Target, a MarR family DNA-binding transcriptional regulator from Pseudonocardiaceae: MSDYVDPAERPLPPTALRRLVSWQLSQAGARSHQLVAGKLAAEGLRKHHHAVLAALLEFGGMTQAELGRRLGVDRSDMVAIINALEAEHLVRRNPDPEDRRRNIVVATSETARVLARTDVLVDEANAELLAELSGAEREQLYDLLVRITRMPAR

Starting binder: GAEEVLRMVEDLIQEIEDDLAGTDNFDIKNRKRRSLIILKFLRKKVRQAKAAGDEKETEEVKIMRLAVKEIYEPHLALLEAAA

A model of the two together, with the target as the first chain:
């Protein structure tokens, strides 16, 4: 459950917090998480399950250890995620030809269908989050956030 | 079959790439970029199926066709709205 509470449903937070950009970022993040989680649930997906599929589709097959490092997900959680995705036929485990003691996880063609649909749903969640902003303001916000998170631009 | 799906994917990639430079809307441009990532994955899968000599309508080819359609239909709606 997200920590986000609709501002109309709670007492005004103190100015000591509301004045901080970092606090506002935390509140926006919590709201974003709630909106995105709701949309992904319509496809039966949780956030980390979706992230695994997205990584495999974009970057190609990789080991469970590589996925864990890329996504910041610990080993036991990653095993559970991969098992669930394999049961849904969204990923496959293939033996690593370089090291038979491990598997390369690959996305299936069904993952492309799931991500095509969830991309639309995630865009809807993002549009709802940013509804009060113009297109120019959304672009500016993105550029500012990339600078403070130190991520590569898209 | 696989040949048909490959043409669909390659045509849609080209259409989106051609249209991307002229797209000023931040959200629409982002949607097109994400669609390209998925389409390039599909292109690779379809090329593999074609190279294997599978020209018939396998289950995997059917899944890939549906994936292309699920990208294409929202893209087409965006073009119609812009007109």

The site is mostly helical. Target L57, A107, A112, L115, A116 and V120 form a nonpolar patch, bordered by charged residues including E58, R113, R117, D119 and D123, with R138 and E139 farther along. The binder meets it with its second and third helices. All structures and binding outcomes here are computed, and none comes from an experiment. Each trial is compared with the parent, the best design up to that point.

## Trial 1: I37F

Binder I37, on the second helix, packs against target E58. Phenylalanine here gives a predicted loss. The ring still meets E58 but finds no new partner, and binder E70 loses its salt bridge to target R113. The extra bulk may shift the binder slightly.

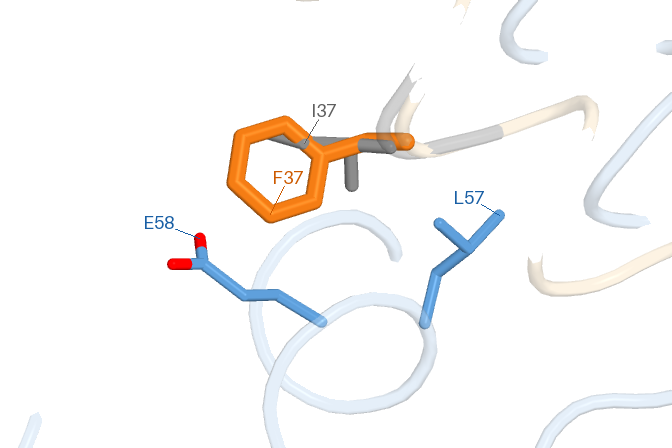
I37F beside target L57 and E58, with the old side chain gray, the new one orange and target residues blue. These views use one predicted model apiece and draw its polar contacts as dashes; the description keeps to bonds found in a majority of the models.

## Trial 2: A67V

On the third helix, binder A67 sits against target A112 and R113. The substitution is a predicted loss. Valine keeps only R113, and binder E70 loses its R113 salt bridge, although binder Y72 and H75 now reach the target. A branched side chain probably pushes this close-fitting helix out of place.

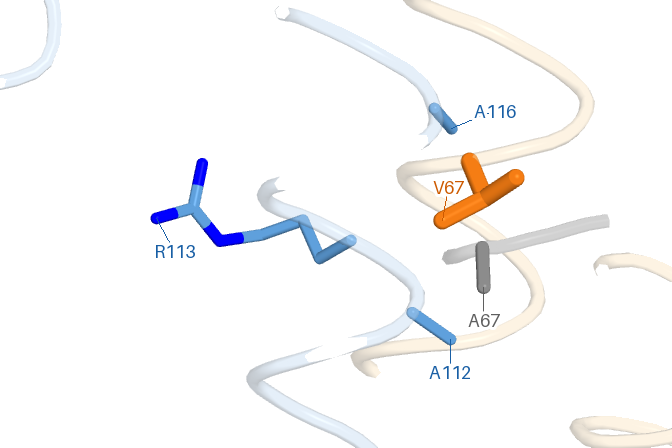
A67V with target A112, R113 and A116.

## Trial 3: F26L

Binder F26, early in the second helix, lies against target R138, E139, Y142 and R154. A predicted loss follows the change to leucine, which touches only R154. The E70 bridge to target R113 also goes. Leucine seems unable to cover the surface that a flat ring spans.

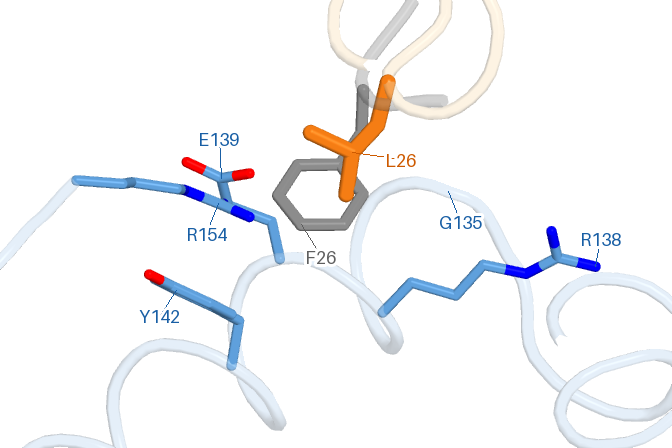
F26L with target R138, E139, Y142 and R154.

## Trial 4: R34E

Binder R34, midway along the second helix, packs on target D119 and forms a salt bridge with it. Reversing its charge brings a large predicted loss, and the binder can no longer be placed reliably. Glutamate would face both D119 and nearby D123, so repulsion is the likely cause.

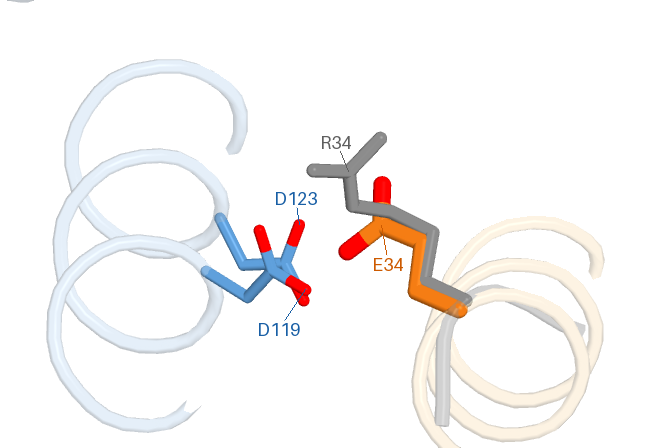
R34E overlaid on the parent's pose, with target D119 and D123.

## Trial 5: R31Y/I63R/L66Q

Binder R31, on the second helix, packs on target V120 and pairs with D123. On the third, I63 touches target S109 and L66 touches R113. Together the substitutions give a predicted loss. Y31 only grazes D123 and Q66 makes no lasting contact, while R63 gains a salt bridge to target E110. That bridge may not repay what is given up, but the effects cannot be separated.

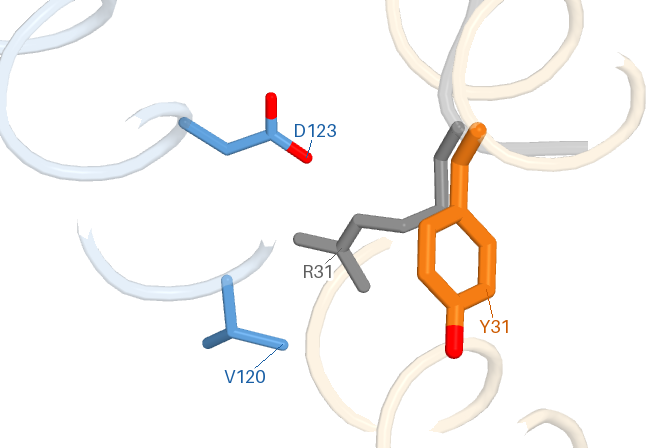
R31Y with target V120 and D123.

## Trial 6: F26L/D27E/M64R

Binder F26 covers the surface around target E139, its neighbor D27 pairs with target R138, and M64 on the third helix brushes target S109. The result is a large predicted loss, with no dependable binding pose. F26L was less damaging alone, which suggests that the other substitutions add to the harm, though it is unclear which matters more.

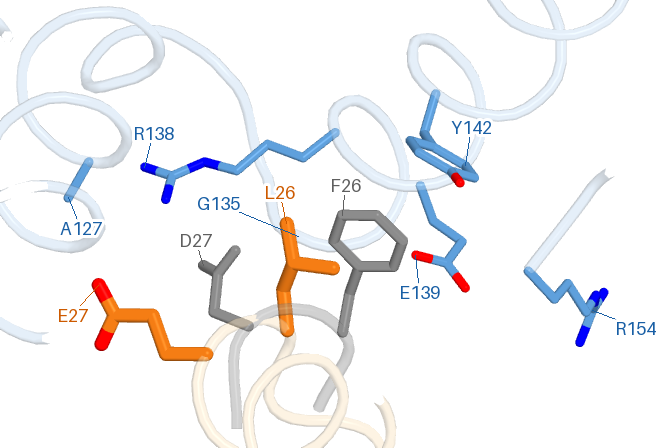
F26L and D27E with target R138, E139, Y142 and R154.

## Trial 7: F26Y

This substitution adds a hydroxyl to the binder ring that rests on target R138, E139, Y142 and R154. It comes out as a predicted loss. Y26 packs on E139 and makes a backbone hydrogen bond with it, but leaves the other partners, and binder E70 loses its bridge to target R113. Accommodating the hydroxyl may move the ring off its broader seat.

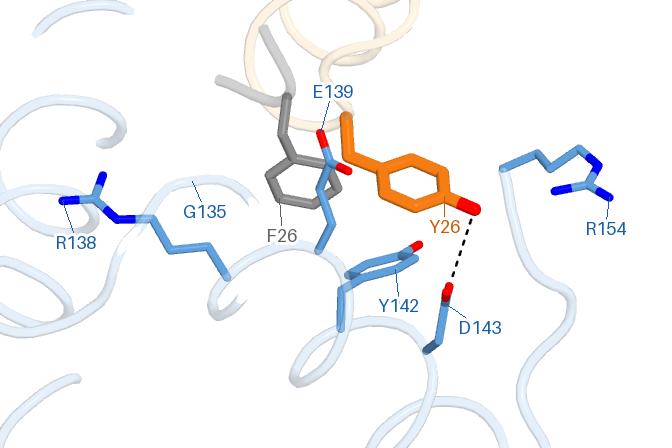
F26Y with target R138, E139, Y142 and R154.

## Trial 8: R47E

Binder R47, late in the second helix, has no stable contact with the target. Glutamate yields a predicted gain, and this design becomes the parent. E47 does not touch the target either, so contacts do not explain the result. An effect on overall charge or on the binder's own fold is possible.

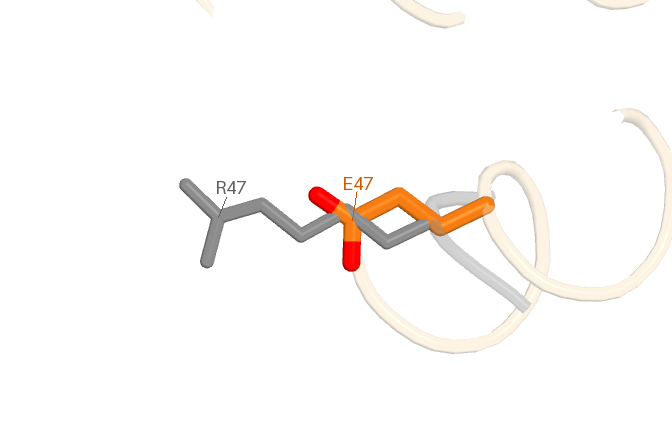
R47E, with no target residue near enough to draw.

## Trial 9: E60W/E70D/I71M

These positions all lie on the binder's third helix. E60 hydrogen bonds to target S109, E70 forms salt bridges with R113 and R117, and I71 packs on A116. The combination produces a large predicted loss. W60 packs on S109 without the hydrogen bond, D70 loses the bridges, and M71 still meets A116. The missing polar interactions are plausible causes, but no substitution is isolated.

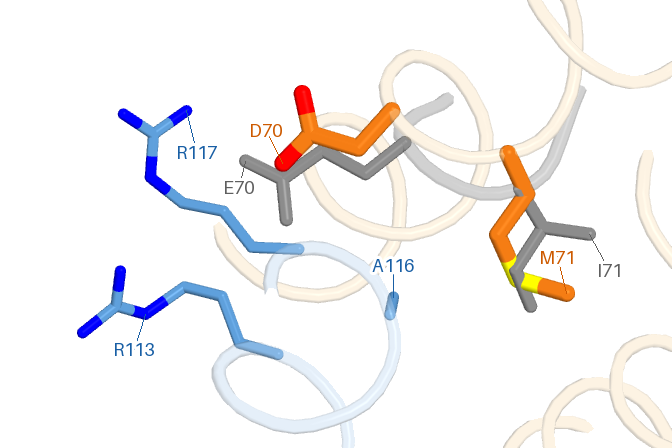
E70D and I71M with target R113, A116 and R117.

## Trial 10: R31A

Binder R31 lies across target V120 and forms a salt bridge with D123. Trimming it to alanine causes a large predicted loss. A31 makes no sustained contact, and added packing by binder F26 does not compensate. Arginine probably serves twice here, with a hydrocarbon stem for the valine and a charged tip for the aspartate.

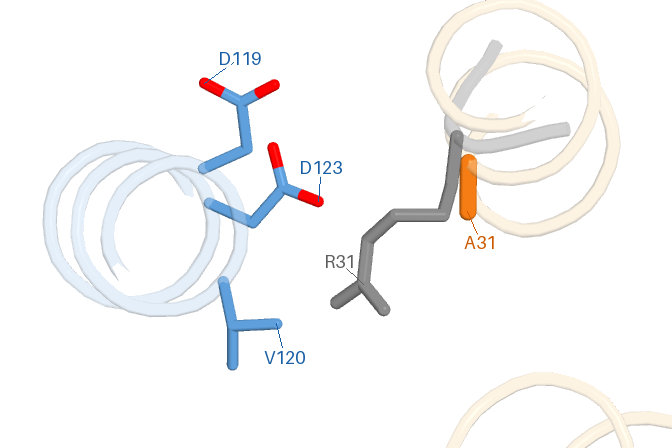
R31A with target D119, V120 and D123.

## Trial 11: R34K/K45Y/E70D

In the current parent, binder R34 pairs with target D119 and D123, K45 sits near the like-charged target R92, and E70 pairs with R113 and R117. The outcome is a large predicted loss. Yet the new contacts look reasonable: Y45 hydrogen bonds to R92 and packs on target T108 and S109, and D70 keeps its bridges. K34 holds D123 but loses the bridge to D119. That may contribute, but the contacts do not account well for so large a drop.

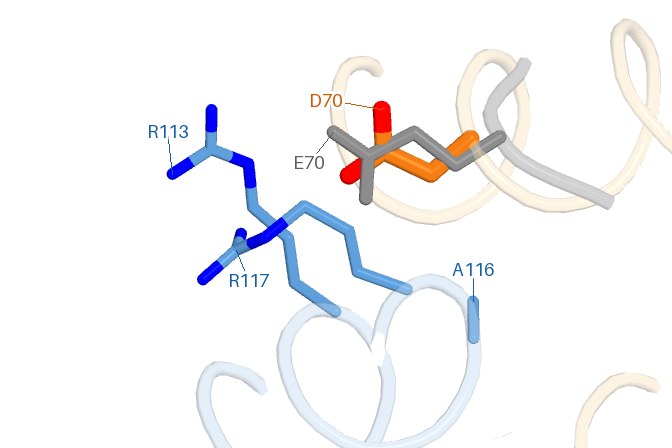
E70D with target R113, A116 and R117.

## Trial 12: D27N

Binder D27 forms a salt bridge with target R138. Asparagine, similar in shape but neutral, gives a predicted loss. N27 has no persistent target contact, and binder E70 also loses its bridge to target R117. The charge appears to be what makes aspartate useful here.

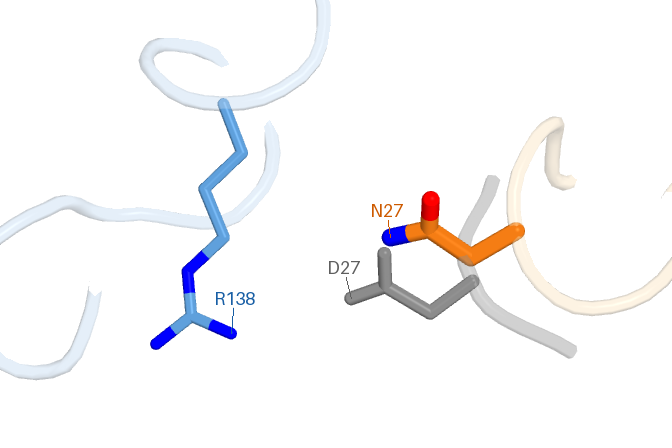
D27N with target R138.

## Trial 13: F41H

Binder F41, on the second helix, nestles among target L57, A107, T108 and A112. With histidine there is a large predicted loss, and the modelled pose becomes uncertain. A smaller, polar ring is probably a poor match for this mostly nonpolar hollow, where its nitrogens would give up water for little in return.

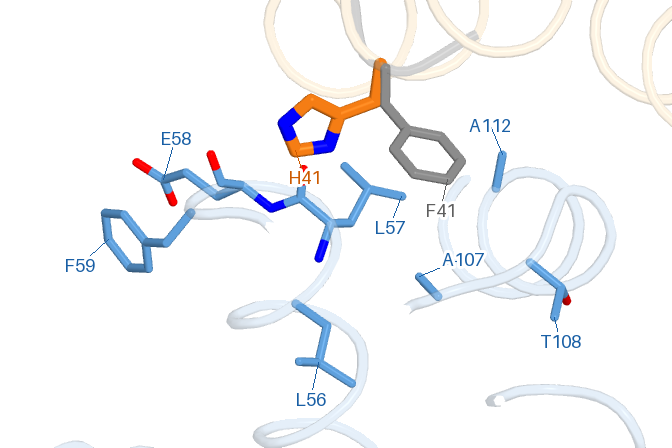
F41H overlaid on the parent's pose, with target L57, A107, T108 and A112.

## Trial 14: E60D/I63T/I71V

On the binder's third helix, E60 hydrogen bonds to target S109, I63 packs on S109 and E110, and I71 rests on A116. Shortening them all gives a predicted gain, and the set is carried forward. D60 keeps the hydrogen bond, T63 adds target R113 to its partners, and V71 only skims A116. Smaller side chains may let the helix settle better, though none can be credited individually.

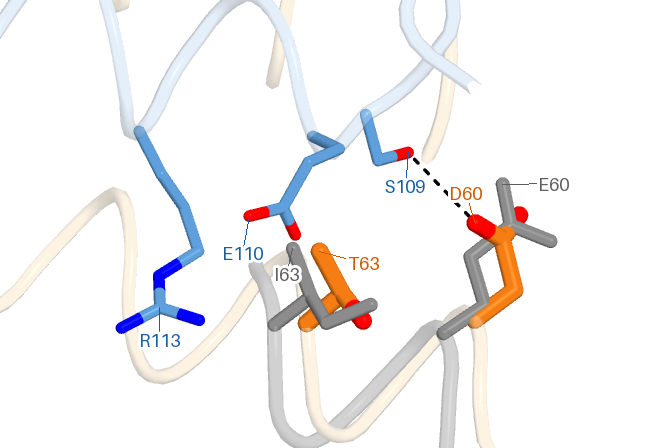
I63T and E60D with target S109, E110 and R113.

## Trial 15: K56E

Binder K56 sits in a loop and makes no regular contact with the target. Predicted binding is essentially unchanged, so the parent stays. E56 is likewise out of contact. Given the result with R47E, this suggests that adding negative charge does not help at every position.

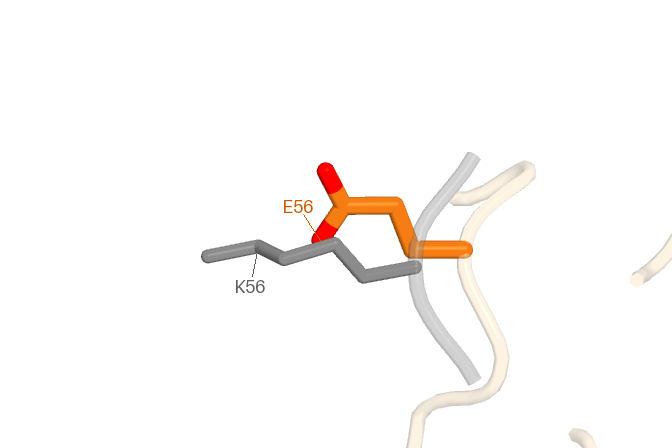
K56E, with no target residue close enough to show.

## Trial 16: I38Y

Binder I38, on the second helix, fits among target L57, A112, L115 and A116. Tyrosine leads to a large predicted loss. It keeps L57 and L115 but leaves the alanines and reaches D119, while binder R31, T63 and L66 each lose some packing. The ring is probably too large for this shallow recess and displaces both helices.

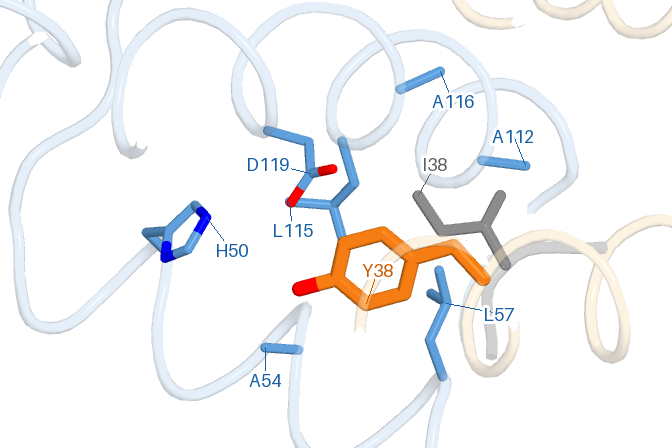
I38Y with target L57, A112, L115, A116 and D119.

## Trial 17: K32S

Binder K32 is on the second helix but makes no lasting contact with the target. Serine brings a predicted gain and joins the parent. S32 has no target partner either, and some contacts elsewhere disappear, including the bridge from binder R34 to target D123. The interface offers no explanation for the gain.

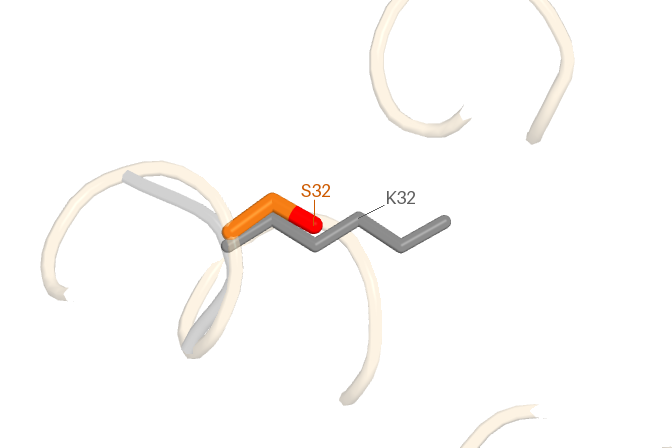
K32S, with no target residue within drawing range.

## Trial 18: L42N

Binder L42, next to F41, packs on target A112. A large predicted loss results from asparagine. N42 hardly reaches A112, binder I38 slips off target A112 and L115, and E70 loses its bridge to target R117. A polar amide here likely loosens the surrounding nonpolar cluster.

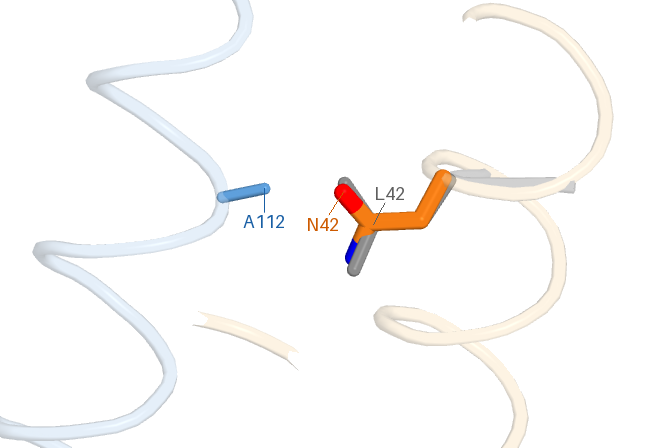
L42N with target A112.

## The resulting design

The best design is the one from trial 17: GAEEVLRMVEDLIQEIEDDLAGTDNFDIKNRSRRSLIILKFLRKKVEQAKAAGDEKETEDVKTMRLAVKEVYEPHLALLEAAA

It carries K32S/R47E/E60D/I63T/I71V. Against the starting binder it shows a large predicted gain, and its interface is modelled with confidence.

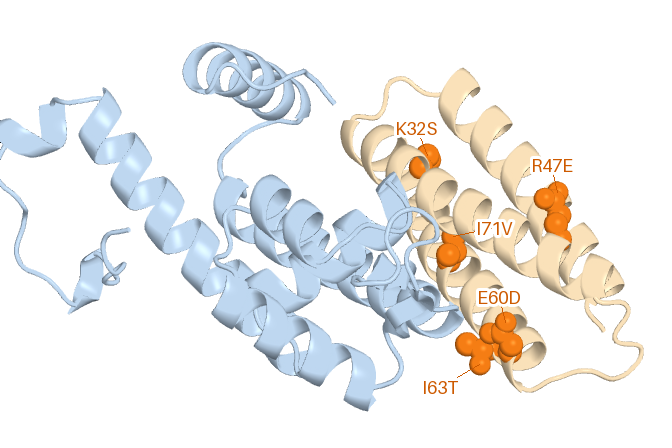
The whole final complex, with the target pale blue, the binder pale orange and side chains that differ from the start as orange spheres.

## What this target wants

The predictions favor a closely fitted nonpolar center on target L57, A107, A112, L115 and A116. The binder supplies it with isoleucine at 38, phenylalanine at 41, leucine at 42 and a small alanine at 67. Extra bulk at 37, 38 or 67 and polar replacements at 41 or 42 are best avoided. Farther along, phenylalanine at 26 suits target R138 and E139 better than leucine or tyrosine.

Around that center, the predictions favor complementary charge: binder R31 against target V120 and D123, R34 against D119, and E70 against R113 and R117. Removing the R31 side chain or reversing the charge at 34 is especially costly. Aspartate is preferred to asparagine at 27, although its bridge to target R138 is absent from the final model. Glutamate at 70 is the safer choice, but aspartate was tried only in combinations.

On the third helix, the shorter D60, T63 and V71 are favored as a set, with D60 hydrogen bonding to target S109. Away from the interface, binder S32 and E47 each give a predicted gain, for reasons the contacts do not reveal.